The starting design is an 81-residue helical minibinder against a cytosolic protein from Bacillaceae. All structures and binding effects described here come from computation, not from experiment.

Target sequence: MEVGTLKLFARFRNSCETNEGHGDADLRTHYYRANKDTLFVTVEGIIKKRKGTVITDSSKERGEIAADITNPFASFLIATIVTVRPFETAVDFHLSTERFSPLGNYPALKKVILELYEELDKAHTYIGAGKNAE

Starting design: QELAIELLETLERISEYFEQHGGHMAELVKVYIRKARRLLENAEEQGSPELREEAIRYLADVLKEVERYPAQRRELRELLQ

Predicted structure:
């Protein structure tokens, strides 16, 4: 069994997330030259602006935002913001759905996460991706 | 012995419970665990008592959030007590 075959079956996963060592380079954690509180405001704003999205929990203290998304389909988004060093702050996303699709949901979930990162990269100085991005 | 490890293990047992039930809480607890591990790893890598204290506060906070889910989560509250 090859890695490509495992990725083919991944399209039927109902959750997509970012992390430091993600095998998909597009989904490795983004880092920004900004403090946690400033990034939190930006991330909250980006999520709130997204059409059909309702924030269901928001904690600046924990650096966490949870939201219900309806576009492209009903999904649950969790954003996390973690400062690893002064002005070196990571943002991660976790997006999941309980929707059934015979073609799978994962590509659409990934697309949403990449759209969120695209907006965030425009708003703050992006300084790199997770440990394996180099 | 270590408070951070005890709290993390408690959250991991809670995660096993929520995996059986699914829904938003199952996803949130998985995210809580991953963030807690990251905070602890950062604290260890940097030798920073501040980051370790942050990890403990985070674990305490999220365990408190989990306890807020009442009657439909009664079994979980009994496990925590």
């Amino acid at each position: 069994m090859e890695v490509g075959t495992l990725k083919l079956f991944a399209r039927f996963r109902n959750s997509c997330e970012t992390n430091e060592g993600h095998g998909d380079a597009d989904l490795r954690t983004h880092y920004y030259r900004a403090n946690k509180d400033t990034l939190f405001v930006t991330v909250e704003g980006i999520i709130k602006k997204r059409k059909g999205t309702v924030i269901t929990d928001s904690s600046k203290e924990r650096g966490e935002i949870a939201a219900d998304i309806t576009n492209p389909f009903a999904s649950f988004l969790i954003a996390t913001i973690v400062t690893v060093r002064p002005f070196e702050t990571a943002v991660d996303f976790h997006l999941s759905t309980e929707r059934f699709s015979p073609l799978g949901n994962y590509p659409a979930l990934k697309k949403v996460i990449l759209e969120l990162y695209e907006e965030l990269d425009k708003a703050h100085t992006y300084i790199g991706a997770g440990k394996n991005a180099e | 012995q270590e408070l951070a490890i005890e709290l993390l293990e408690t959250l991991e047992r809670i995660s096993e419970y929520f995996e059986q039930h699914g829904g938003h809480m199952a996803e949130l607890v998985k995210v809580y665990i991953r963030k807690a591990r990251r905070l602890l790893e950062n604290a260890e890598e940097q030798g920073s008592p501040e980051l370790r204290e942050e990890a403990i506060r985070y674990l305490a906070d999220v365990l408190k959030e989990v306890e807020r889910y009442p009657a439909q989560r009664r079994e979980l509250r009994e496990l925590l007590q």

The binder lays helix 2 across the target's strands. Binder H24, L28 and V31 cover a hydrophobic patch formed by target F76 and I78, while binder R34, K35 and R38 pair with target E17, E64 and E20, respectively. Helix 3 meets the target around R62 and E64. Each variant is compared with the working design, the best one so far.

## Variant 1: Y58R

Y58R, in helix 3, sends computed binding sharply down. The tyrosine rests against target R62 and E64 and hydrogen-bonds to E64. With arginine, the complex cannot be modelled reliably. Arginine could in principle pair with E64, but it probably replaces the flat ring poorly and puts a positive charge beside R62. Y58 stays.

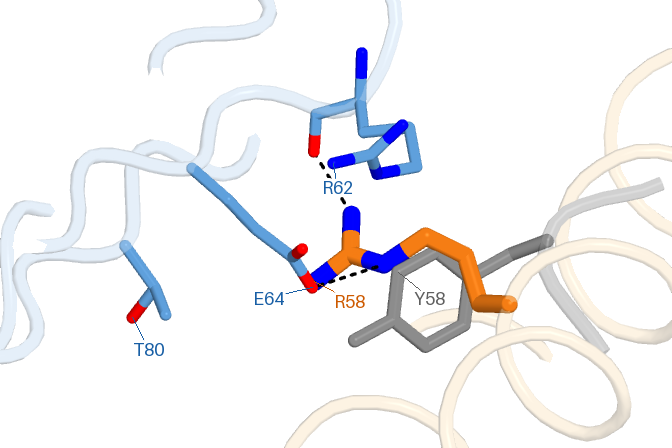
Y58R with target R62, E64 and T80, showing the old side chain in gray, the new one in orange and target residues in blue. The close-ups each come from a single predicted structure, whose polar contacts are dashed; some don't hold up in repeat predictions, and the text doesn't count them.

## Variant 2: E27S and V62W

With E27S and V62W together, computed binding drops steeply. Binder E27, in helix 2, lies against target F76 and S96 and hydrogen-bonds to H94, while binder V62, in helix 3, only grazes target R62. No dependable binding mode emerges. Serine may be too short or tryptophan too bulky, but the pair cannot separate these possibilities. Both are discarded.

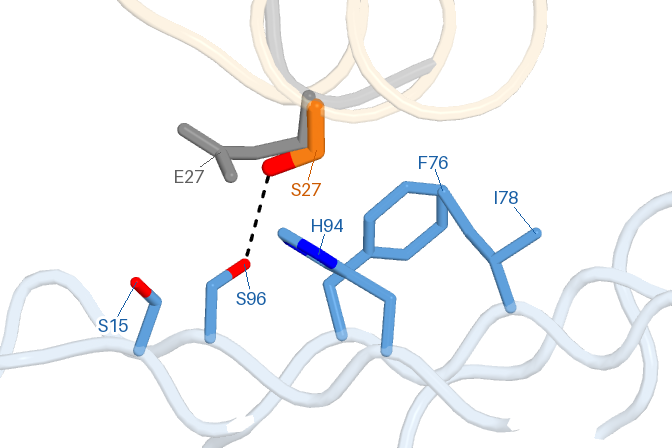
E27S with target S15, F76, I78, H94 and S96.

## Variant 3: H24K

H24K raises computed binding. The histidine, at the start of helix 2, sits against target F76. Lysine keeps that contact and adds a salt bridge to target D68. It seems to suit both neighbours, offering a hydrocarbon stem to the ring and a charged tip to the acid. K24 enters the working design.

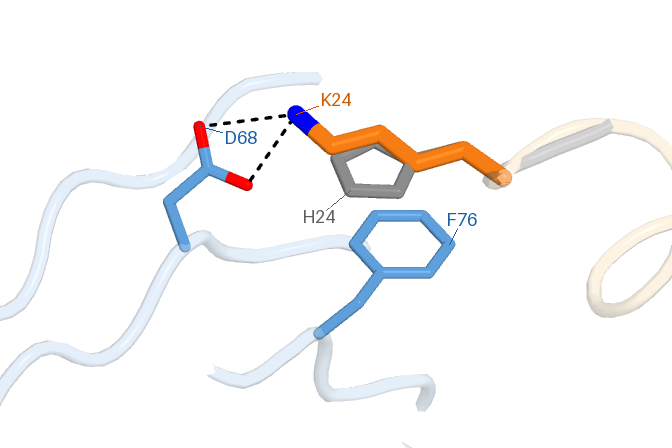
H24K with target D68 and F76.

## Variant 4: V31T

Computed binding goes down with V31T. This helix 2 valine touches target I78 and H94, whereas threonine keeps only I78. Binder K35 also trades its salt bridge with target E64 for a hydrogen bond to the backbone of target I81. The two side chains are similar in size, so the likely problem is a hydroxyl in a greasy spot. Valine remains.

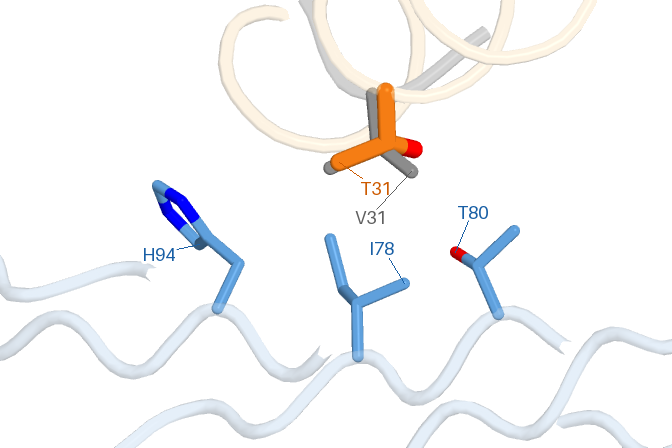
V31T with target I78, T80 and H94.

## Variant 5: D61E

D61E leaves computed binding about level. The aspartate, in helix 3, sits near a like charge, the target's E61. The longer glutamate leans on target R62 instead, but the new contact brings no evident benefit, and the working design keeps D61.

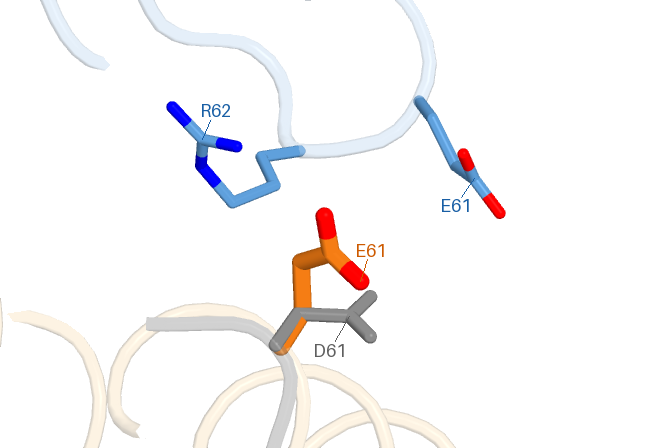
Binder D61E with target E61 and R62.

## Variant 6: E27Y

E27Y takes computed binding far down. Tyrosine lies against target H94 and S96 but gives up glutamate's F76 contact and its hydrogen bond to H94. Binder V31 also loses H94, although binder N42 gains target V84. The ring appears to be a poor substitute for a flexible hydrogen-bond acceptor, so it is not kept.

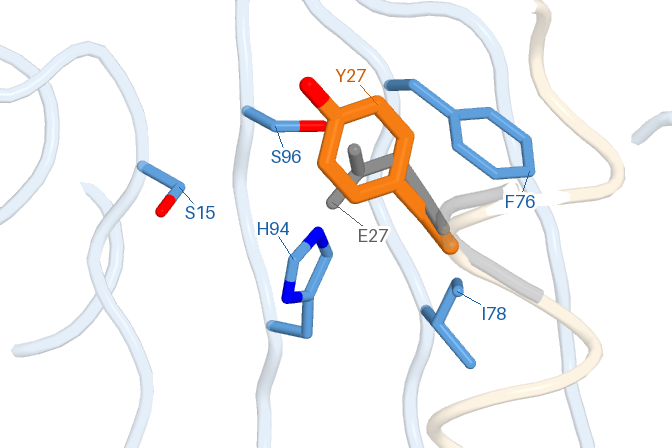
E27Y with target S15, F76, I78, H94 and S96.

## Variant 7: G23H and D61H

Combining G23H with D61H produces a large fall in computed binding. Binder G23, in the loop before helix 2, skims target E98, and binder D61 is near target E61. The variant has no trustworthy placement on the target. The loop may need glycine's flexibility, but either histidine could be responsible, and neither goes forward.

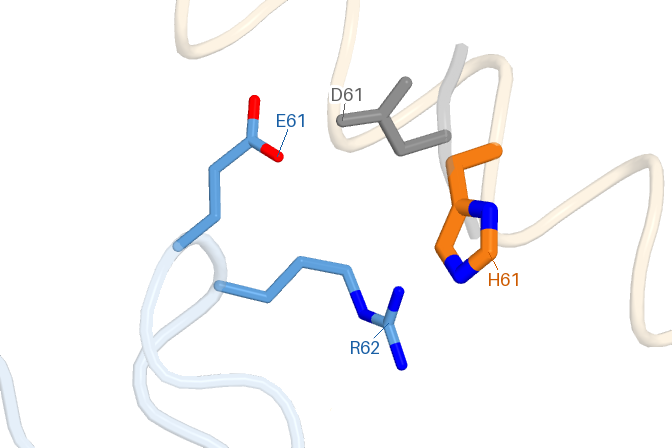
Binder D61H with target E61 and R62.

## Variant 8: N42W

Computed binding goes up with N42W. The asparagine, late in helix 2, hardly reaches target V82, T83 and V84. Tryptophan settles against target Y31, V82 and V84, plausibly covering hydrophobic surface that was underused. Binder L39 now meets V82 as well, and binder D61 forms a salt bridge with target R62. W42 is carried forward.

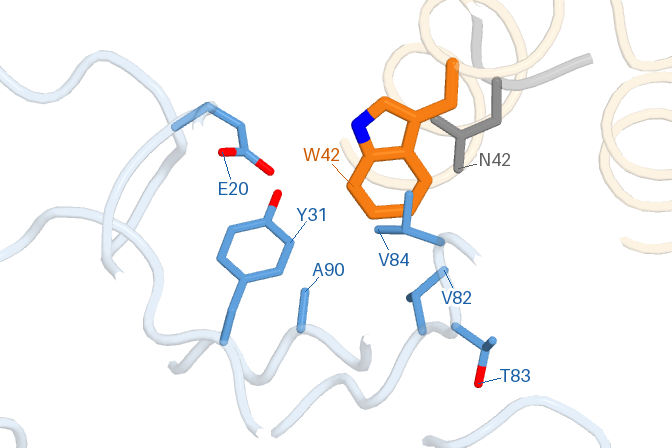
N42W with target E20, Y31, V82, T83, V84 and A90.

## Variant 9: L39Q

L39Q lowers computed binding greatly. Both leucine and glutamine touch target V82 from helix 2, so the contacts alone do not explain the drop. A polar amide may be costly to bury there, or leucine may support the binder's own fold. L39 is retained.

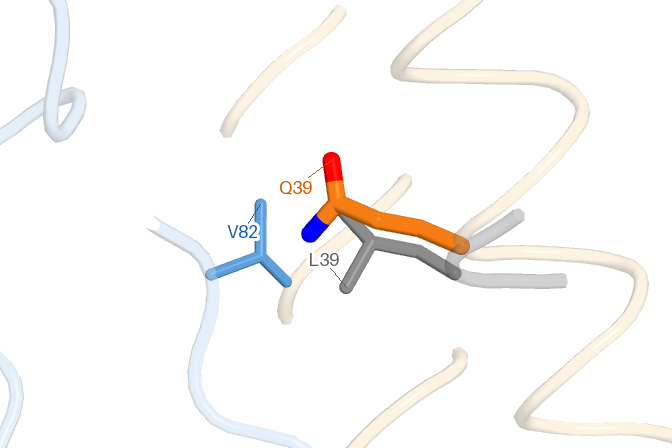
L39Q with target V82.

## Variant 10: Y32Q

Under Y32Q, computed binding declines. This helix 2 tyrosine rests on target E64, and glutamine keeps the contact while adding a hydrogen bond. Elsewhere, binder K35 gains a hydrogen bond to the target's G63 backbone, and binder E54 pairs with target K36.

However, binder L28 loses target F76, and binder K35 and R38 lose their salt bridges to target E64 and D92. The ring may help hold the helix in position, which would matter more than the added bonds. Y32 stays.

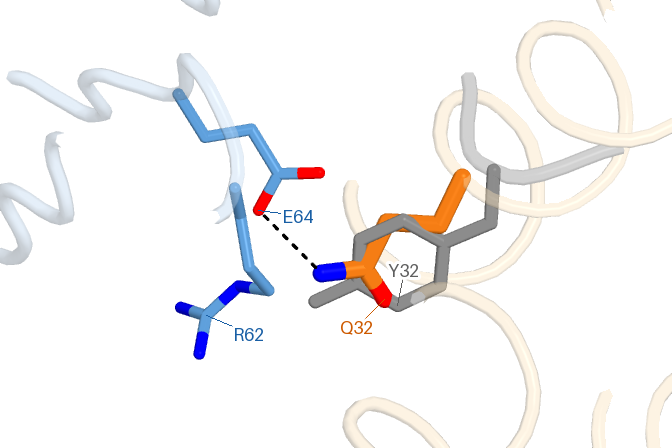
Y32Q with target R62 and E64.

## Variant 11: E27I

E27I brings computed binding down by a wide margin. Isoleucine touches target F76 and H94 but loses S96 and cannot hydrogen-bond to H94. Binder L39 also parts from target V82, and binder D61 from target R62. Tyrosine lost the same hydrogen bond, which suggests that packing alone is not enough here. Glutamate is kept.

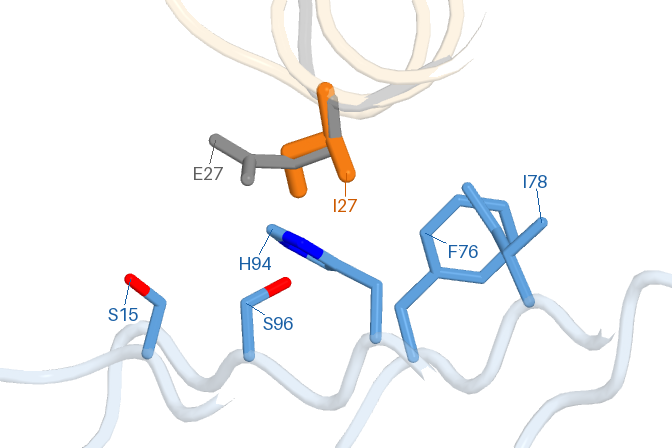
E27I with target S15, F76, I78, H94 and S96.

## Variant 12: E65H

Computed binding falls heavily with E65H. The glutamate, in helix 3, forms a salt bridge with target R62, while histidine only brushes target D57 and R62. Losing the negative partner for that arginine is the likely cause, and the mutation is dropped.

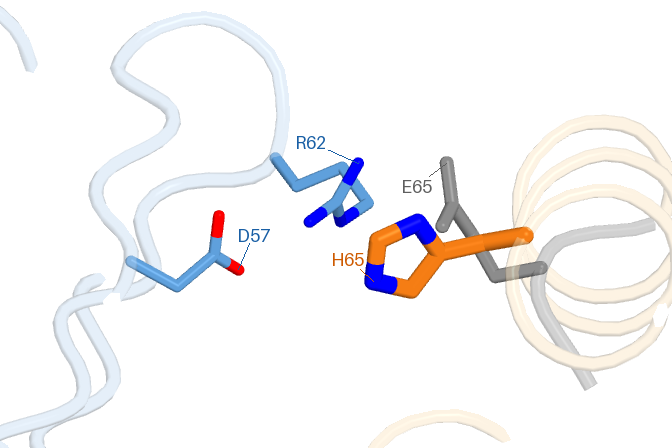
E65H with target D57 and R62.

## Variant 13: K24L

With K24L, computed binding plunges. Lysine reaches both target D68 and F76, but the leucine variant gives no credible complex. Leucine might suit F76, yet it offers D68 nothing. Since histidine was workable, this site probably prefers a polar group, ideally a positive one. K24 remains.

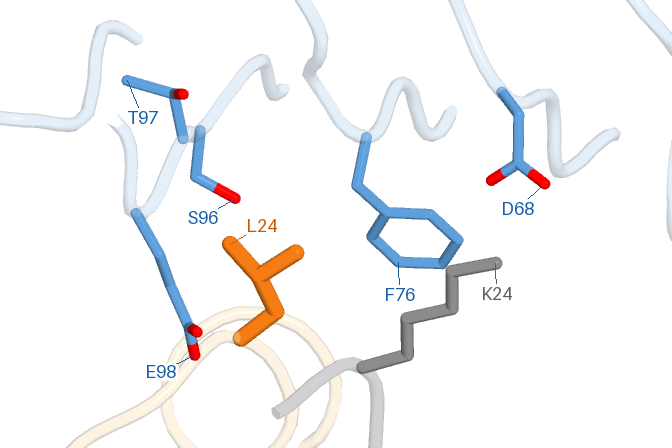
K24L with target D68, F76, S96, T97 and E98.

## Variant 14: Y32Q and R34K

Y32Q and R34K together move computed binding down. Binder Q32 hydrogen-bonds to target E64 without the tyrosine's packing. Binder K34, in helix 2, keeps arginine's salt bridge to target E17 but no longer rests against it. As with Y32Q alone, binder E54 gains target K36, while binder L28, K35 and R38 lose their links to target F76, E64 and D92. That repetition points toward Y32Q as the cause. The working design is unchanged.

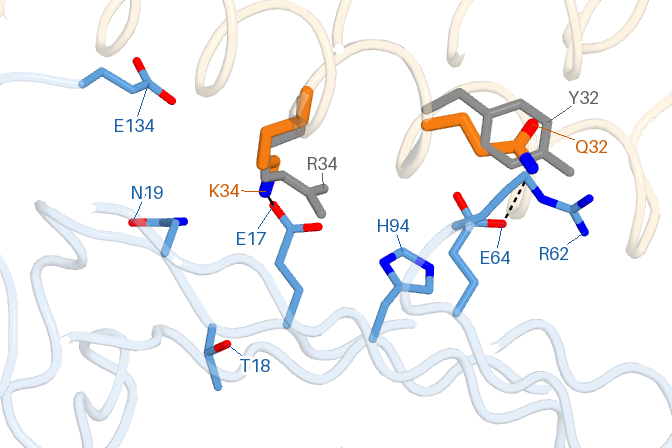
Y32Q and R34K with target E17, T18, N19, R62, E64, H94 and E134.

## Variant 15: R34K and W42L

Pairing R34K with W42L lifts computed binding. Binder K34 holds the salt bridge to target E17 and hydrogen-bonds to the target's T18 backbone. Binder L42 keeps target V84 but gives up tryptophan's contacts with Y31 and V82. Binder R38 also loses target D92, and binder L39 loses target V82.

The contacts do not readily explain the gain, and neither mutation is tested alone. A smaller hydrophobic side chain evidently can serve at position 42. Both join the working design.

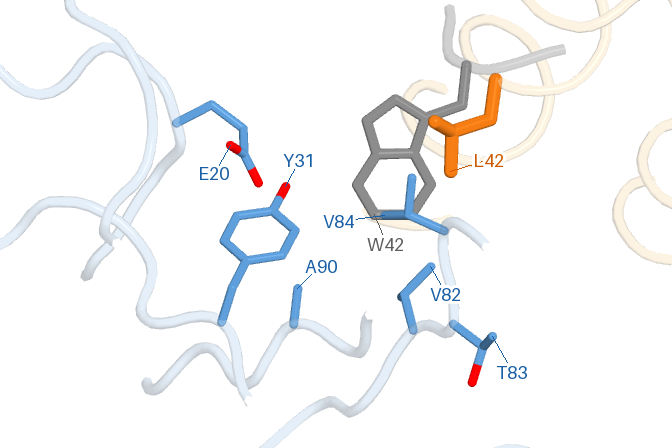
W42L with target E20, Y31, V82, T83, V84 and A90.

## Variant 16: K34E

K34E turns computed binding downward. Lysine engages target E17 and the T18 backbone, whereas glutamate makes no lasting contact with the target. The reversed charge presumably repels E17, and the side chain can no longer donate a hydrogen bond. K34 stays.

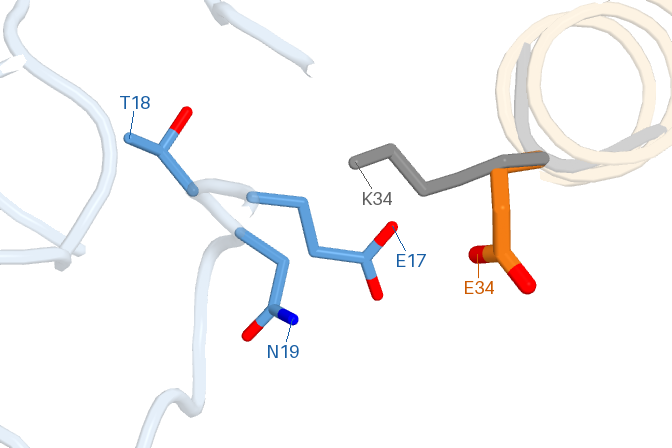
K34E with target E17, T18 and N19.

## What the target wants

The best design overall is variant 15, carrying H24K, R34K and N42L relative to the start. Its computed binding is far higher, and its interface is predicted with confidence.

Final design: QELAIELLETLERISEYFEQHGGKMAELVKVYIKKARRLLELAEEQGSPELREEAIRYLADVLKEVERYPAQRRELRELLQ

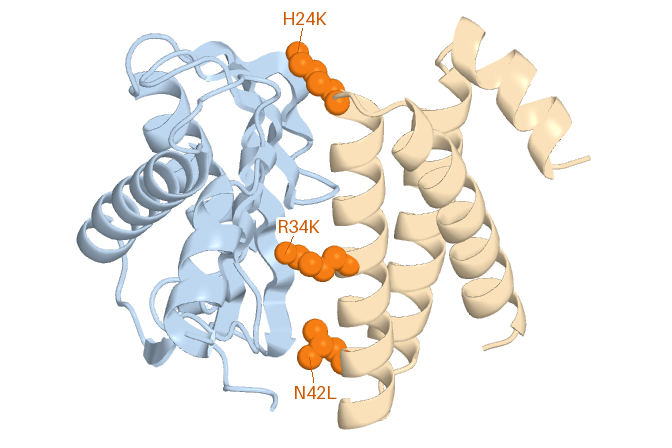
The whole final complex, with the target in pale blue, the binder in pale orange and side chains that differ from the start as orange spheres.

The predictions favor a helix with hydrophobic contacts flanked by matched charges. Binder L28 and V31 cover the target's F76 and I78 patch, and leucine or tryptophan at binder position 42 reaches target V84. Leucine is also preferred at binder position 39.

Positive side chains suit binder position 24, facing target D68, and position 34, facing target E17. Binder K35 and R38, never mutated here, pair with target E64 and E20. The predictions also favor glutamate at binder positions 27 and 65, for target H94 and R62 respectively, and tyrosine at binder positions 32 and 58, beside target E64.

On the binder, they argue against polar replacements at 31 and 39, leucine at 24, tyrosine or isoleucine at 27, a negative charge at 34, histidine at 65, and exchanging either interface tyrosine for a flexible polar side chain.